Client: My target is an NADH:ubiquinone oxidoreductase intermediate-associated protein 30 domain-containing protein from Paraglaciecola.

Target sequence: MNLFKINENDSWQSVNDGVMGGVSKSQLSHVDKLAVFSGHVSLENNGGFASVNRRVFVSNVRDETQVSIRVMGDGKRYQFRLKAASEKGAPSYGVGFTTEANEWQTFHFKLSEFKATLRGKKVLDAPPLNWLEVKQLGFLISDRQEGDFCLLIDSITLDE

Starting minibinder: MDYFDLLKKLSEKLEEFKKKIKKLSSEEREYKSDEFLLYLEYYGEQFEKDVDKDEIEKFEKEFDKLSEKVLKVVNE

A model of the two together, with the target as the first chain:
Amino acid sequence: MNLFKINENDSWQSVNDGVMGGVSKSQLSHVDKLAVFSGHVSLENNGGFASVNRRVFVSNVRDETQVSIRVMGDGKRYQFRLKAASEKGAPSYGVGFTTEANEWQTFHFKLSEFKATLRGKKVLDAPPLNWLEVKQLGFLISDRQEGDFCLLIDSITLDE
Amino acid sequence: MDYFDLLKKLSEKLEEFKKKIKKLSSEEREYKSDEFLLYLEYYGEQFEKDVDKDEIEKFEKEFDKLSEKVLKVVNE
Repeated sequence: MNLFKINENDSWQSVNDGVMGGVSKSQLSHVDKLAVFSGHVSLENNGGFASVNRRVFVSNVRDETQVSIRVMGDGKRYQFRLKAASEKGAPSYGVGFTTEANEWQTFHFKLSEFKATLRGKKVLDAPPLNWLEVKQLGFLISDRQEGDFCLLIDSITLDE
Repeated sequence: MDYFDLLKKLSEKLEEFKKKIKKLSSEEREYKSDEFLLYLEYYGEQFEKDVDKDEIEKFEKEFDKLSEKVLKVVNE
């Protein structure tokens, strides 16, 4: 199942470090069949992160199913993040990956590799992540990686 | 960076948001709520790296108090 549909109009939202006056920027744009997650991370004004996310609907998959992402990065580290429904402040689930500049890479993740966090802290009691409960996916750059960034995304697929 | 000053500033921004929340559209409230939640995620990951060990328990208590306030506001 492909979780990435190019023909869907503007389903991506940028969420960045602006609440405290941070000035990091991000966008996701579509070029041919690629998504381009790009922008600038600034450490100014207590900032240091940039993200994009979208809603998704997942059906008819087993929890043992892996997700695969095919990307070309810039040598920086990124997180792939998932949110289950429903109430705001529920745990977020993340897995990190490191890109090699200008190289297409495919990363494979089992649900068990995603780390549950609540308010940024690891949650040892978090319920197991379940594909059918996933309502959002997204990408995050942080770790004080100041500067311009660019991540090309070819596909996000559930390996059936 | 002084992480306790960060918590104080974030609390002030939350109070400003609370005062405006009824005037915001549903879309604007959702966006601002997501910003607060992501900010908590980011700094929650960072404080164990940046806060001295002898202050980390105190910081965590204050961080948790603020996080609960944020959750109440975003779920209203």

Consultant: All the structures and binding outcomes here are computed predictions, and none has been measured.

Client: Binder Phe36, in helix 2, rests against target Val19. Is the p.Phe36Met variant predicted to be the better binder?

Consultant: No, it is predicted comparable. Methionine only grazes Val19, which suggests that the ring's closer contact contributes little. The starting design remains the template, the best so far, on which each variant is built.

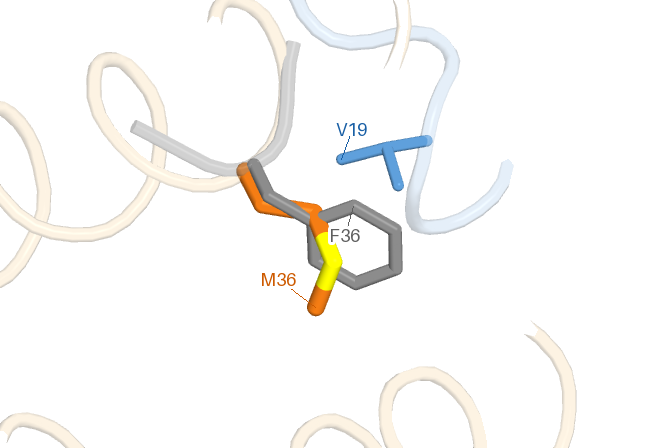
The p.Phe36Met mutation beside target Val19, with the old side chain gray, the new one orange and target residues blue. These views use one predicted model apiece and draw its polar contacts as dashes; a bond that most other predictions lack is treated as absent in the text.

Client: Glu45, in helix 2, forms a salt bridge with target Arg81 and touches Gly120. Does p.Glu45Asn strengthen, weaken or preserve binding?

Consultant: It preserves it, by this estimate. The shorter, neutral asparagine gives up the bridge and just brushes target Thr117. That charge pair seems dispensable, perhaps because binder Glu41 also pairs with Arg81 in the template, which stays unchanged.

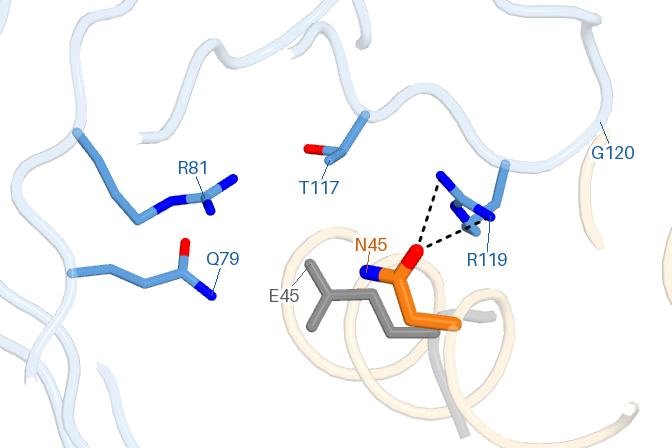
The p.Glu45Asn mutation near target Arg81, Thr117 and Gly120.

Client: Leu6 in helix 1 touches target Asn46, and Asp64 in helix 3 pairs with target Lys121. My supervisor asks whether p.Leu6Ile with p.Asp64Leu makes a better binder than the template.

Consultant: Yes, it is predicted to be the better binder, and it becomes the template. Ile6 keeps the Asn46 contact, while Leu64 loses the salt bridge and lies lightly against target Arg119. Elsewhere, binder Tyr42 gains a hydrogen bond to the backbone of target Gly47, and binder Lys49 pairs with target Asp143. The benefit may come from this adjusted fit, but neither mutation can take sole credit.

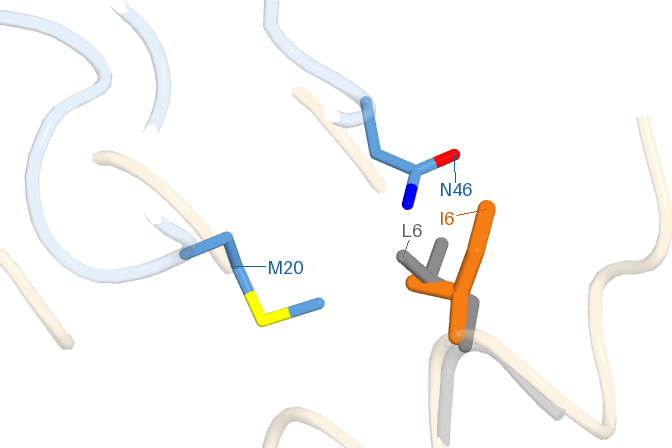
The p.Leu6Ile mutation with target Met20 and Asn46.

Client: In helix 2, Glu35 touches target Val19 and Glu45 makes a backbone hydrogen bond with target Gly120. Ser67, in helix 3, meets target Arg119. Would you expect p.Glu35Arg, p.Glu45Tyr and p.Ser67Thr together to destabilise the complex?

Consultant: Yes, it is likely destabilised, so the template stands. Arg35 keeps Val19 and bonds to the backbone of target Gly18, but Tyr45 and Thr67 make only glancing contacts. The binder shifts, and its Glu30, Asp34 and Leu37 let go of target Lys88. The new contacts apparently fail to compensate, though no single culprit emerges.

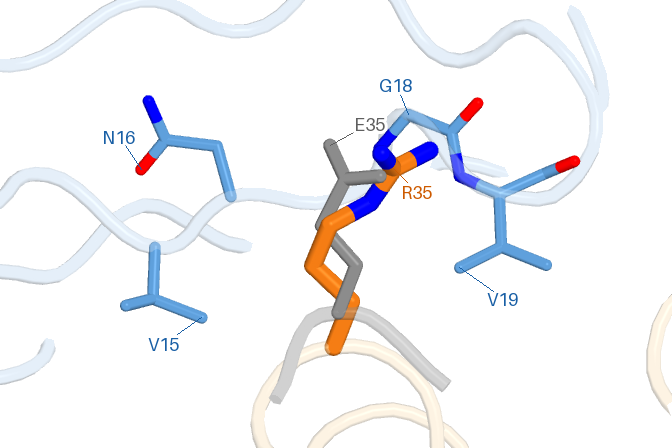
The p.Glu35Arg mutation with target Val15, Gly18 and Val19.

Client: Glu30, in helix 2, has a salt bridge to target Lys88. Is p.Glu30Asp predicted to bind better?

Consultant: No, the prediction is about level, and the template stays. Aspartate keeps the charge but is one carbon shorter and hardly reaches Lys88. This bridge, too, appears to matter little.

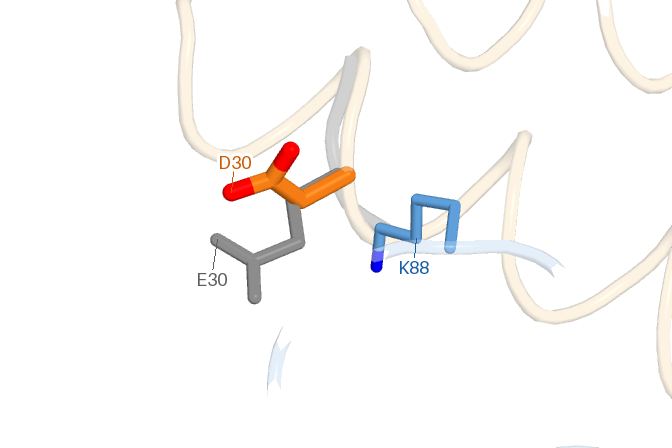
The p.Glu30Asp mutation beside target Lys88.

Client: Lys13 in helix 1 skims target Val19 and Met20, Glu48 in helix 2 skims target Gly120 and Lys122, and Asn75 in helix 3 touches target Lys88. What is your estimate for p.Lys13Arg, p.Glu48Ile and p.Asn75Glu together?

Consultant: Binding is preserved, by this estimate, and none is carried forward. Arg13 bonds to the Val19 backbone and lies along Met20, Ile48 has no lasting contact, and Glu75 scarcely meets Lys88. Binder Asp34 trades Lys88 for target Lys83. Gains and losses plausibly cancel.

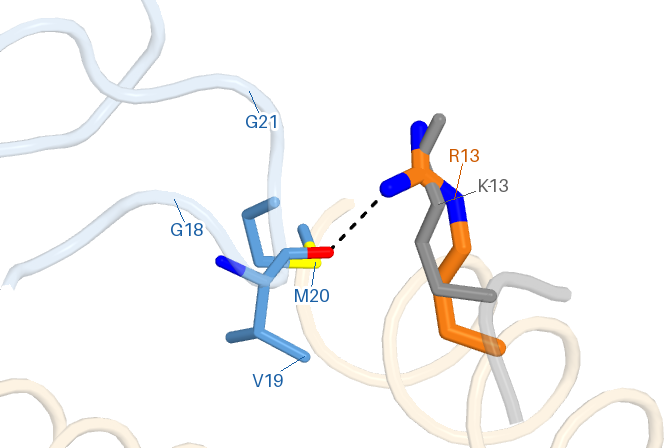
The p.Lys13Arg mutation with target Val19 and Met20.

Client: Leu10, in helix 1, sits against target Met20. Tyr42, in helix 2, bonds to the target's Gly47 backbone and contacts Gly48, Phe49 and Ser142. Is the version with p.Leu10Tyr and p.Tyr42His a better binder than the template?

Consultant: No, it is predicted to be poorer, and is set aside. Tyr10 still meets Met20. His42 touches target Phe49, Leu140 and Ser142 but loses both glycines. The binder shifts, and its Ile6 and Lys9 lose their contacts. Extra bulk at position 10 may displace helix 1, though the shorter side chain at 42 could also contribute.

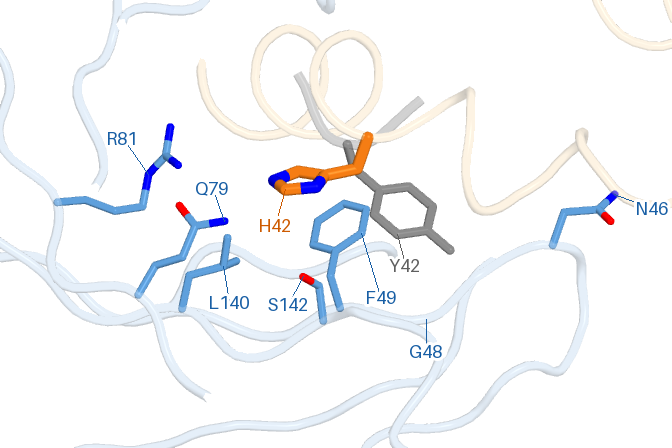
The p.Tyr42His mutation among target Gly48, Phe49, Leu140 and Ser142.

Client: In helix 2, Tyr31 lies over target Gln13 and Val15 and bonds to the Ser14 backbone, while Phe36 touches target Val19. Would p.Tyr31Trp with p.Phe36Tyr destabilise the complex?

Consultant: Yes, that is the prediction, so the template holds. Both rings keep their packing partners, but Trp31 lacks the Ser14 bond. Binder Glu41 also loses its bond to the target's Arg119 backbone, and binder Glu45 approaches the like-charged target Asp143. These polar changes may explain the decline, but I cannot assign it to either mutation.

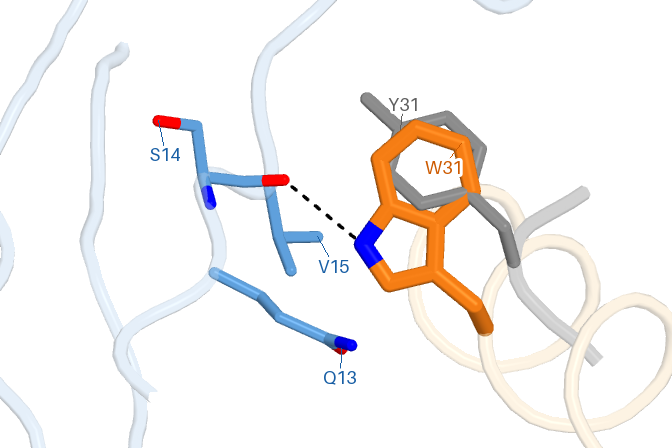
The p.Tyr31Trp mutation with target Gln13, Ser14 and Val15.

Client: Tyr31 and Phe36 have those same contacts. Glu41, also in helix 2, hydrogen-bonds to target Thr117 and the backbone of Arg119 and Gly120. Is a variant with p.Tyr31Phe, p.Phe36Arg and p.Glu41Gln predicted to be better?

Consultant: No, it is predicted to be far worse, and is dropped. No reliable bound arrangement emerges, so there are no new contacts to interpret. Removing a hydroxyl, putting a charge near hydrophobic Val19 and neutralising Glu41 could each do harm.

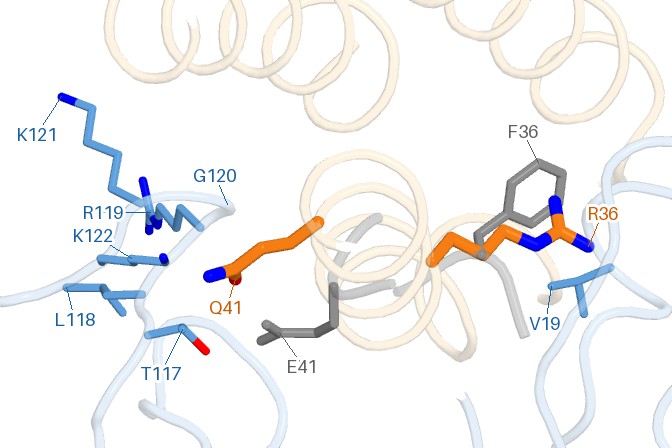
The p.Glu41Gln and p.Phe36Arg mutations with target Val19, Thr117, Arg119 and Gly120.

Client: In helix 2, Leu37 touches target Lys88. Tyr39 nestles among target Asp17, Val19, Met20 and Phe49 and bonds to the Asn46 backbone. Do p.Leu37Tyr and p.Tyr39Trp strengthen, weaken or preserve binding?

Consultant: They preserve it, by this estimate, leaving the template in place. Tyr37 meets target Arg119 instead. Trp39 keeps the packing, adds target Gly47 and bonds to the Asp17 backbone. This largely hydrophobic site seems to accept a bigger ring that can still donate a hydrogen bond.

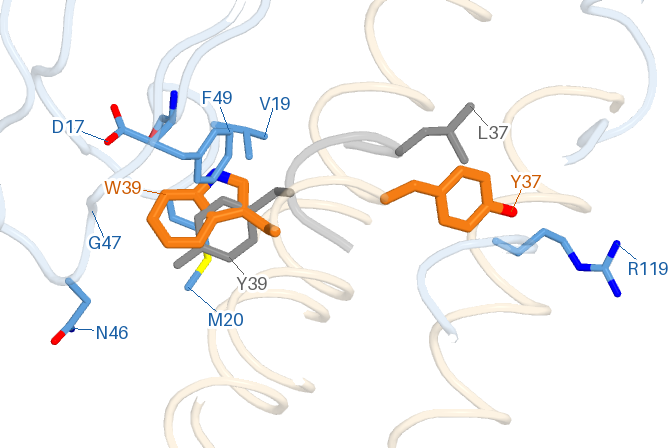
The p.Tyr39Trp and p.Leu37Tyr mutations with target Asp17, Val19, Met20, Phe49 and Arg119.

Client: Glu35 touches target Val19, Tyr39 fills that same site, and Glu41 holds the target's Thr117 to Gly120 loop. Does combining p.Glu35Leu, p.Tyr39Phe and p.Glu41Asp give a better binder than the template?

Consultant: No, a far poorer one is predicted, so it is not kept. Leu35 still touches Val19. Phe39 retains the hydrophobic contacts but has no hydroxyl, and the bond to target Asn46 disappears. The shorter Asp41 keeps the backbone bonds but misses Thr117. Losing polar anchors on both sides of helix 2 is a plausible cause, though their shares are unknown.

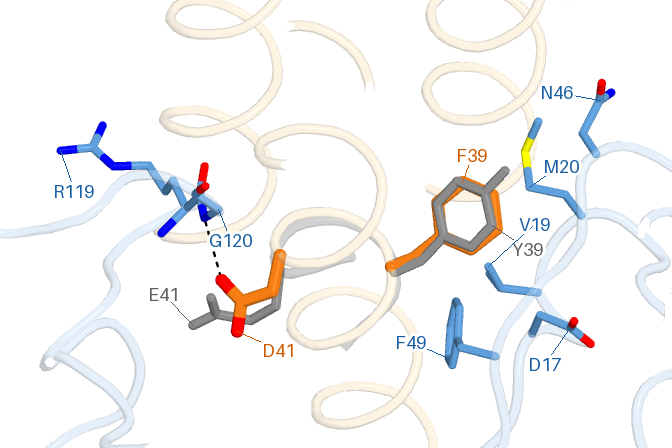
The p.Glu41Asp and p.Tyr39Phe mutations with target Asn46, Phe49, Arg119 and Gly120.

Client: Leu10 contacts target Met20, and Glu41 has its bonds to that loop. Would you expect p.Leu10Val with p.Glu41Phe to destabilise the complex?

Consultant: Yes, it is likely destabilised, and the template is retained. Val10 still reaches Met20, but Phe41 merely leans on target Thr117, and the binder shifts. A phenyl ring cannot replace a carboxylate's hydrogen bonds. The smaller valine may also seat helix 1 less well.

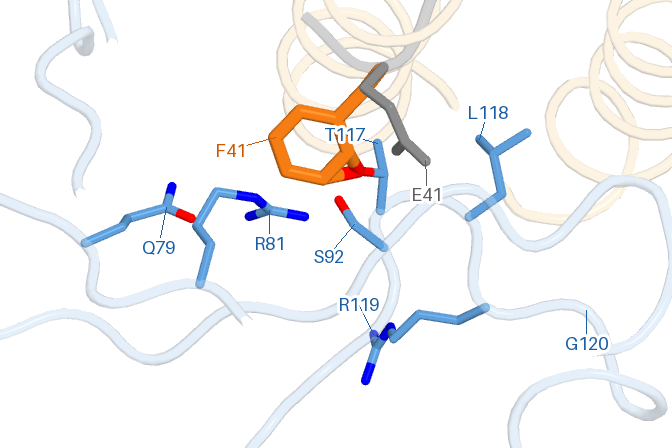
The p.Glu41Phe mutation with target Arg81, Thr117, Arg119 and Gly120.

Client: Asp34, in helix 2, touches target Val15 and pairs with Lys88, while Leu10 meets target Met20. Is p.Leu10Trp with p.Asp34Leu predicted to be better?

Consultant: No, it is predicted worse, and is discarded. Trp10 keeps Met20, and Leu34 keeps Val15 but cannot form a salt bridge. Binder Glu41 also loses its backbone bonds to target Arg119 and Gly120. Either the added bulk or the missing charge could be unsettling the interface.

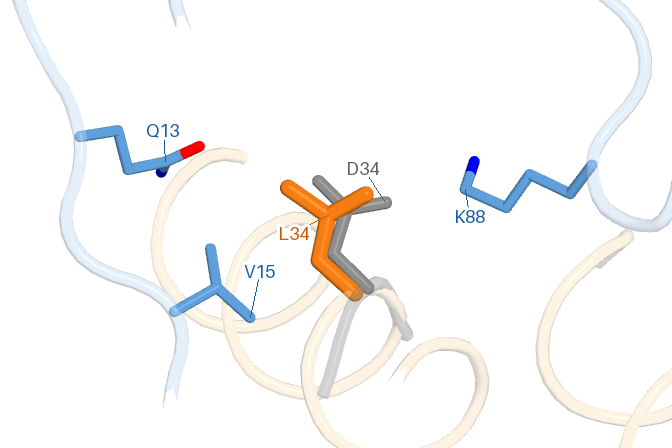
The p.Asp34Leu mutation with target Gln13, Val15 and Lys88.

Client: In helix 2, Leu37 touches target Lys88, Tyr42 spans target Gly47 to Phe49 and Ser142, and Asp50 has no lasting contact. What do you estimate for p.Leu37Ile, p.Tyr42Gln and p.Asp50Leu together?

Consultant: Predicted binding is preserved, so the template is unchanged. Ile37 meets target Gly89, and Leu50 finds no steady partner. Gln42 contacts target Phe49 and Leu140 and hydrogen-bonds to Ser142, which may offset the lost Gly47 bond. Position 42 apparently does not require a ring.

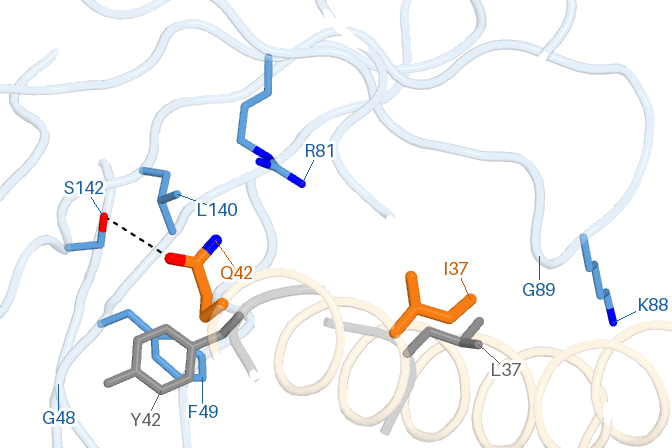
The p.Tyr42Gln and p.Leu37Ile mutations with target Phe49, Gly89, Leu140 and Ser142.

Client: In helix 2, Tyr31 covers target Gln13 to Val15 and Ser33 has no regular partner. Ser67, in helix 3, touches target Arg119. Is the version with p.Tyr31His, p.Ser33Asn and p.Ser67Glu better than the template?

Consultant: Yes, it is predicted to bind better and becomes the template. His31 makes only light contact, and Asn33 none that persists. Glu67 lies against target Leu118 and Arg119 and bonds to the backbone of Arg119 and Gly120. The binder shifts, with its Asp34 moving from target Lys88 to Lys83. A carboxylate suits backbone NH groups, so Glu67 is a plausible contributor, although it is not isolated here.

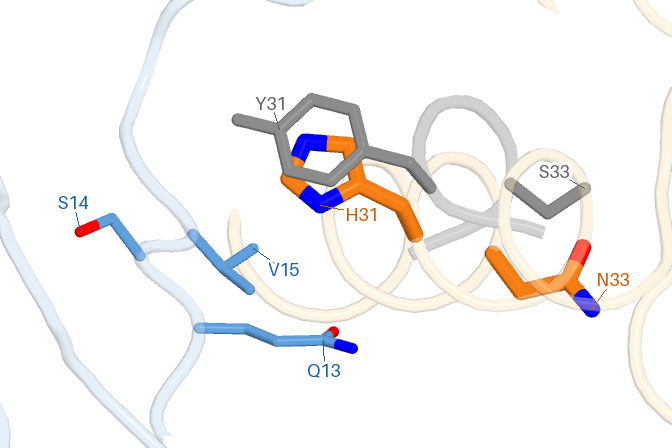
The p.Tyr31His and p.Ser33Asn mutations with target Gln13, Ser14 and Val15.

Client: Leu10 still touches target Met20, and Glu35 now just skims target Val15, Asn16 and Val19. Would p.Leu10Asn with p.Glu35Tyr destabilise the complex?

Consultant: Yes, severely, according to the prediction, and the template stays. The bound arrangement is too uncertain to read. Polar asparagine may suit Met20 poorly, and tyrosine may crowd position 35, but both are conjecture.

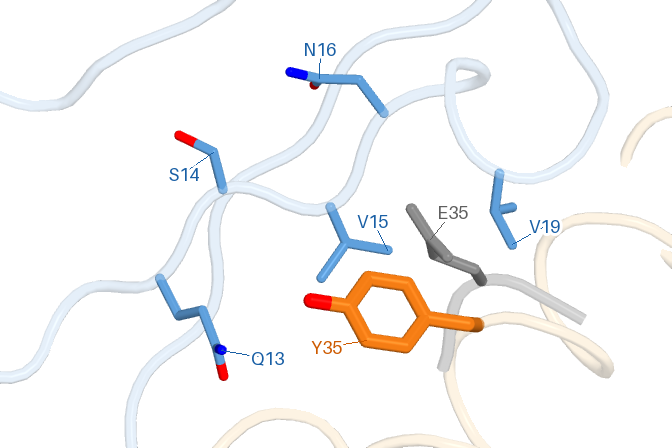
The p.Glu35Tyr mutation near target Val15, Asn16 and Val19.

Client: With Leu10 against target Met20 in this template, is p.Leu10Trp alone predicted to be better?

Consultant: No, it is predicted far worse, and is not adopted. Trp10 still touches Met20, but binder Lys9 loses that contact, Asp34 loses target Lys83, and Glu41 no longer rests on target Thr117. This time position 10 is responsible. With tyrosine, valine and asparagine also appearing only in poorer variants, I infer that leucine's particular size and shape matter.

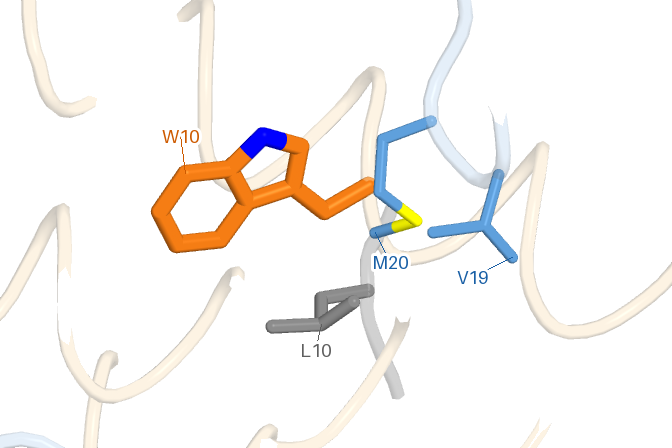
The p.Leu10Trp mutation beside target Val19 and Met20.

Client: Val51, in the loop after helix 2, has no sustained target contact. Does p.Val51Met strengthen, weaken or preserve binding?

Consultant: It strengthens it, by this estimate, and is carried forward. Met51 has no sustained contact either. Binder Ile6 regains target Asn46 and binder Glu35 settles against target Val15 and Val19, while binder Lys49 loses target Asp143. The contacts do not clearly explain the gain, which may reflect a change in the binder's own packing.

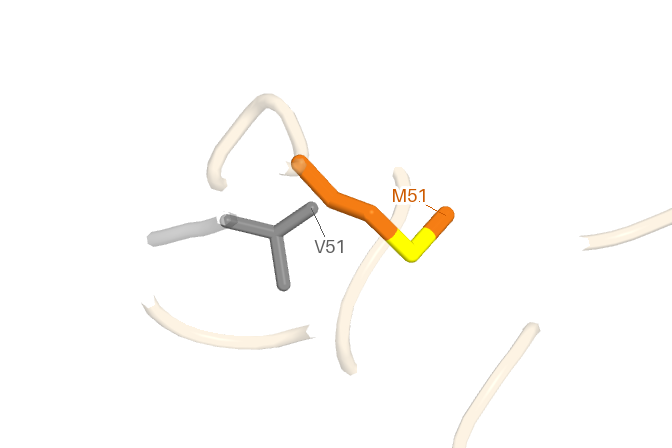
The p.Val51Met mutation, with no target residue close enough to be drawn.

Client: Which design is best overall?

Consultant: That last variant, carrying p.Leu6Ile, p.Tyr31His, p.Ser33Asn, p.Val51Met, p.Asp64Leu and p.Ser67Glu. It is predicted to bind far better than the start, with a confidently modelled interface.

Final sequence: MDYFDILKKLSEKLEEFKKKIKKLSSEEREHKNDEFLLYLEYYGEQFEKDMDKDEIEKFEKEFLKLEEKVLKVVNE

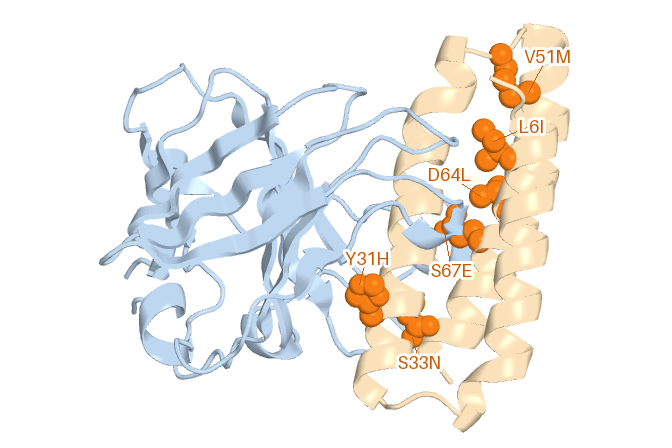
The whole final complex, with the target pale blue, the binder pale orange and side chains that differ from the start as orange spheres.

Client: What does this target want from a binder?

Consultant: The predictions favor hydrophobic cover for target Val15, Val19, Met20 and Phe49. Keep leucine at binder position 10, the best-supported preference, and an aromatic hydrogen-bond donor at 39. Leu38 also contacts this patch, though it is never varied. Position 42 accepts tyrosine or glutamine, each combining packing with a hydrogen bond.

Around that patch, they favor acidic binder residues. In the final model, Glu41 engages target Gln79 and Arg81, Glu67 holds the target's Arg119 and Gly120 backbone, and Asp34 pairs with target Lys83. That evidence comes from combined mutations and is less certain. Salt bridges from binder positions 30 and 45 appear optional.

Avoid bulky rings at binder position 10, and be wary of replacing Glu35 or Glu41 or removing the donor at 39, since every variant that does so is predicted to bind worse.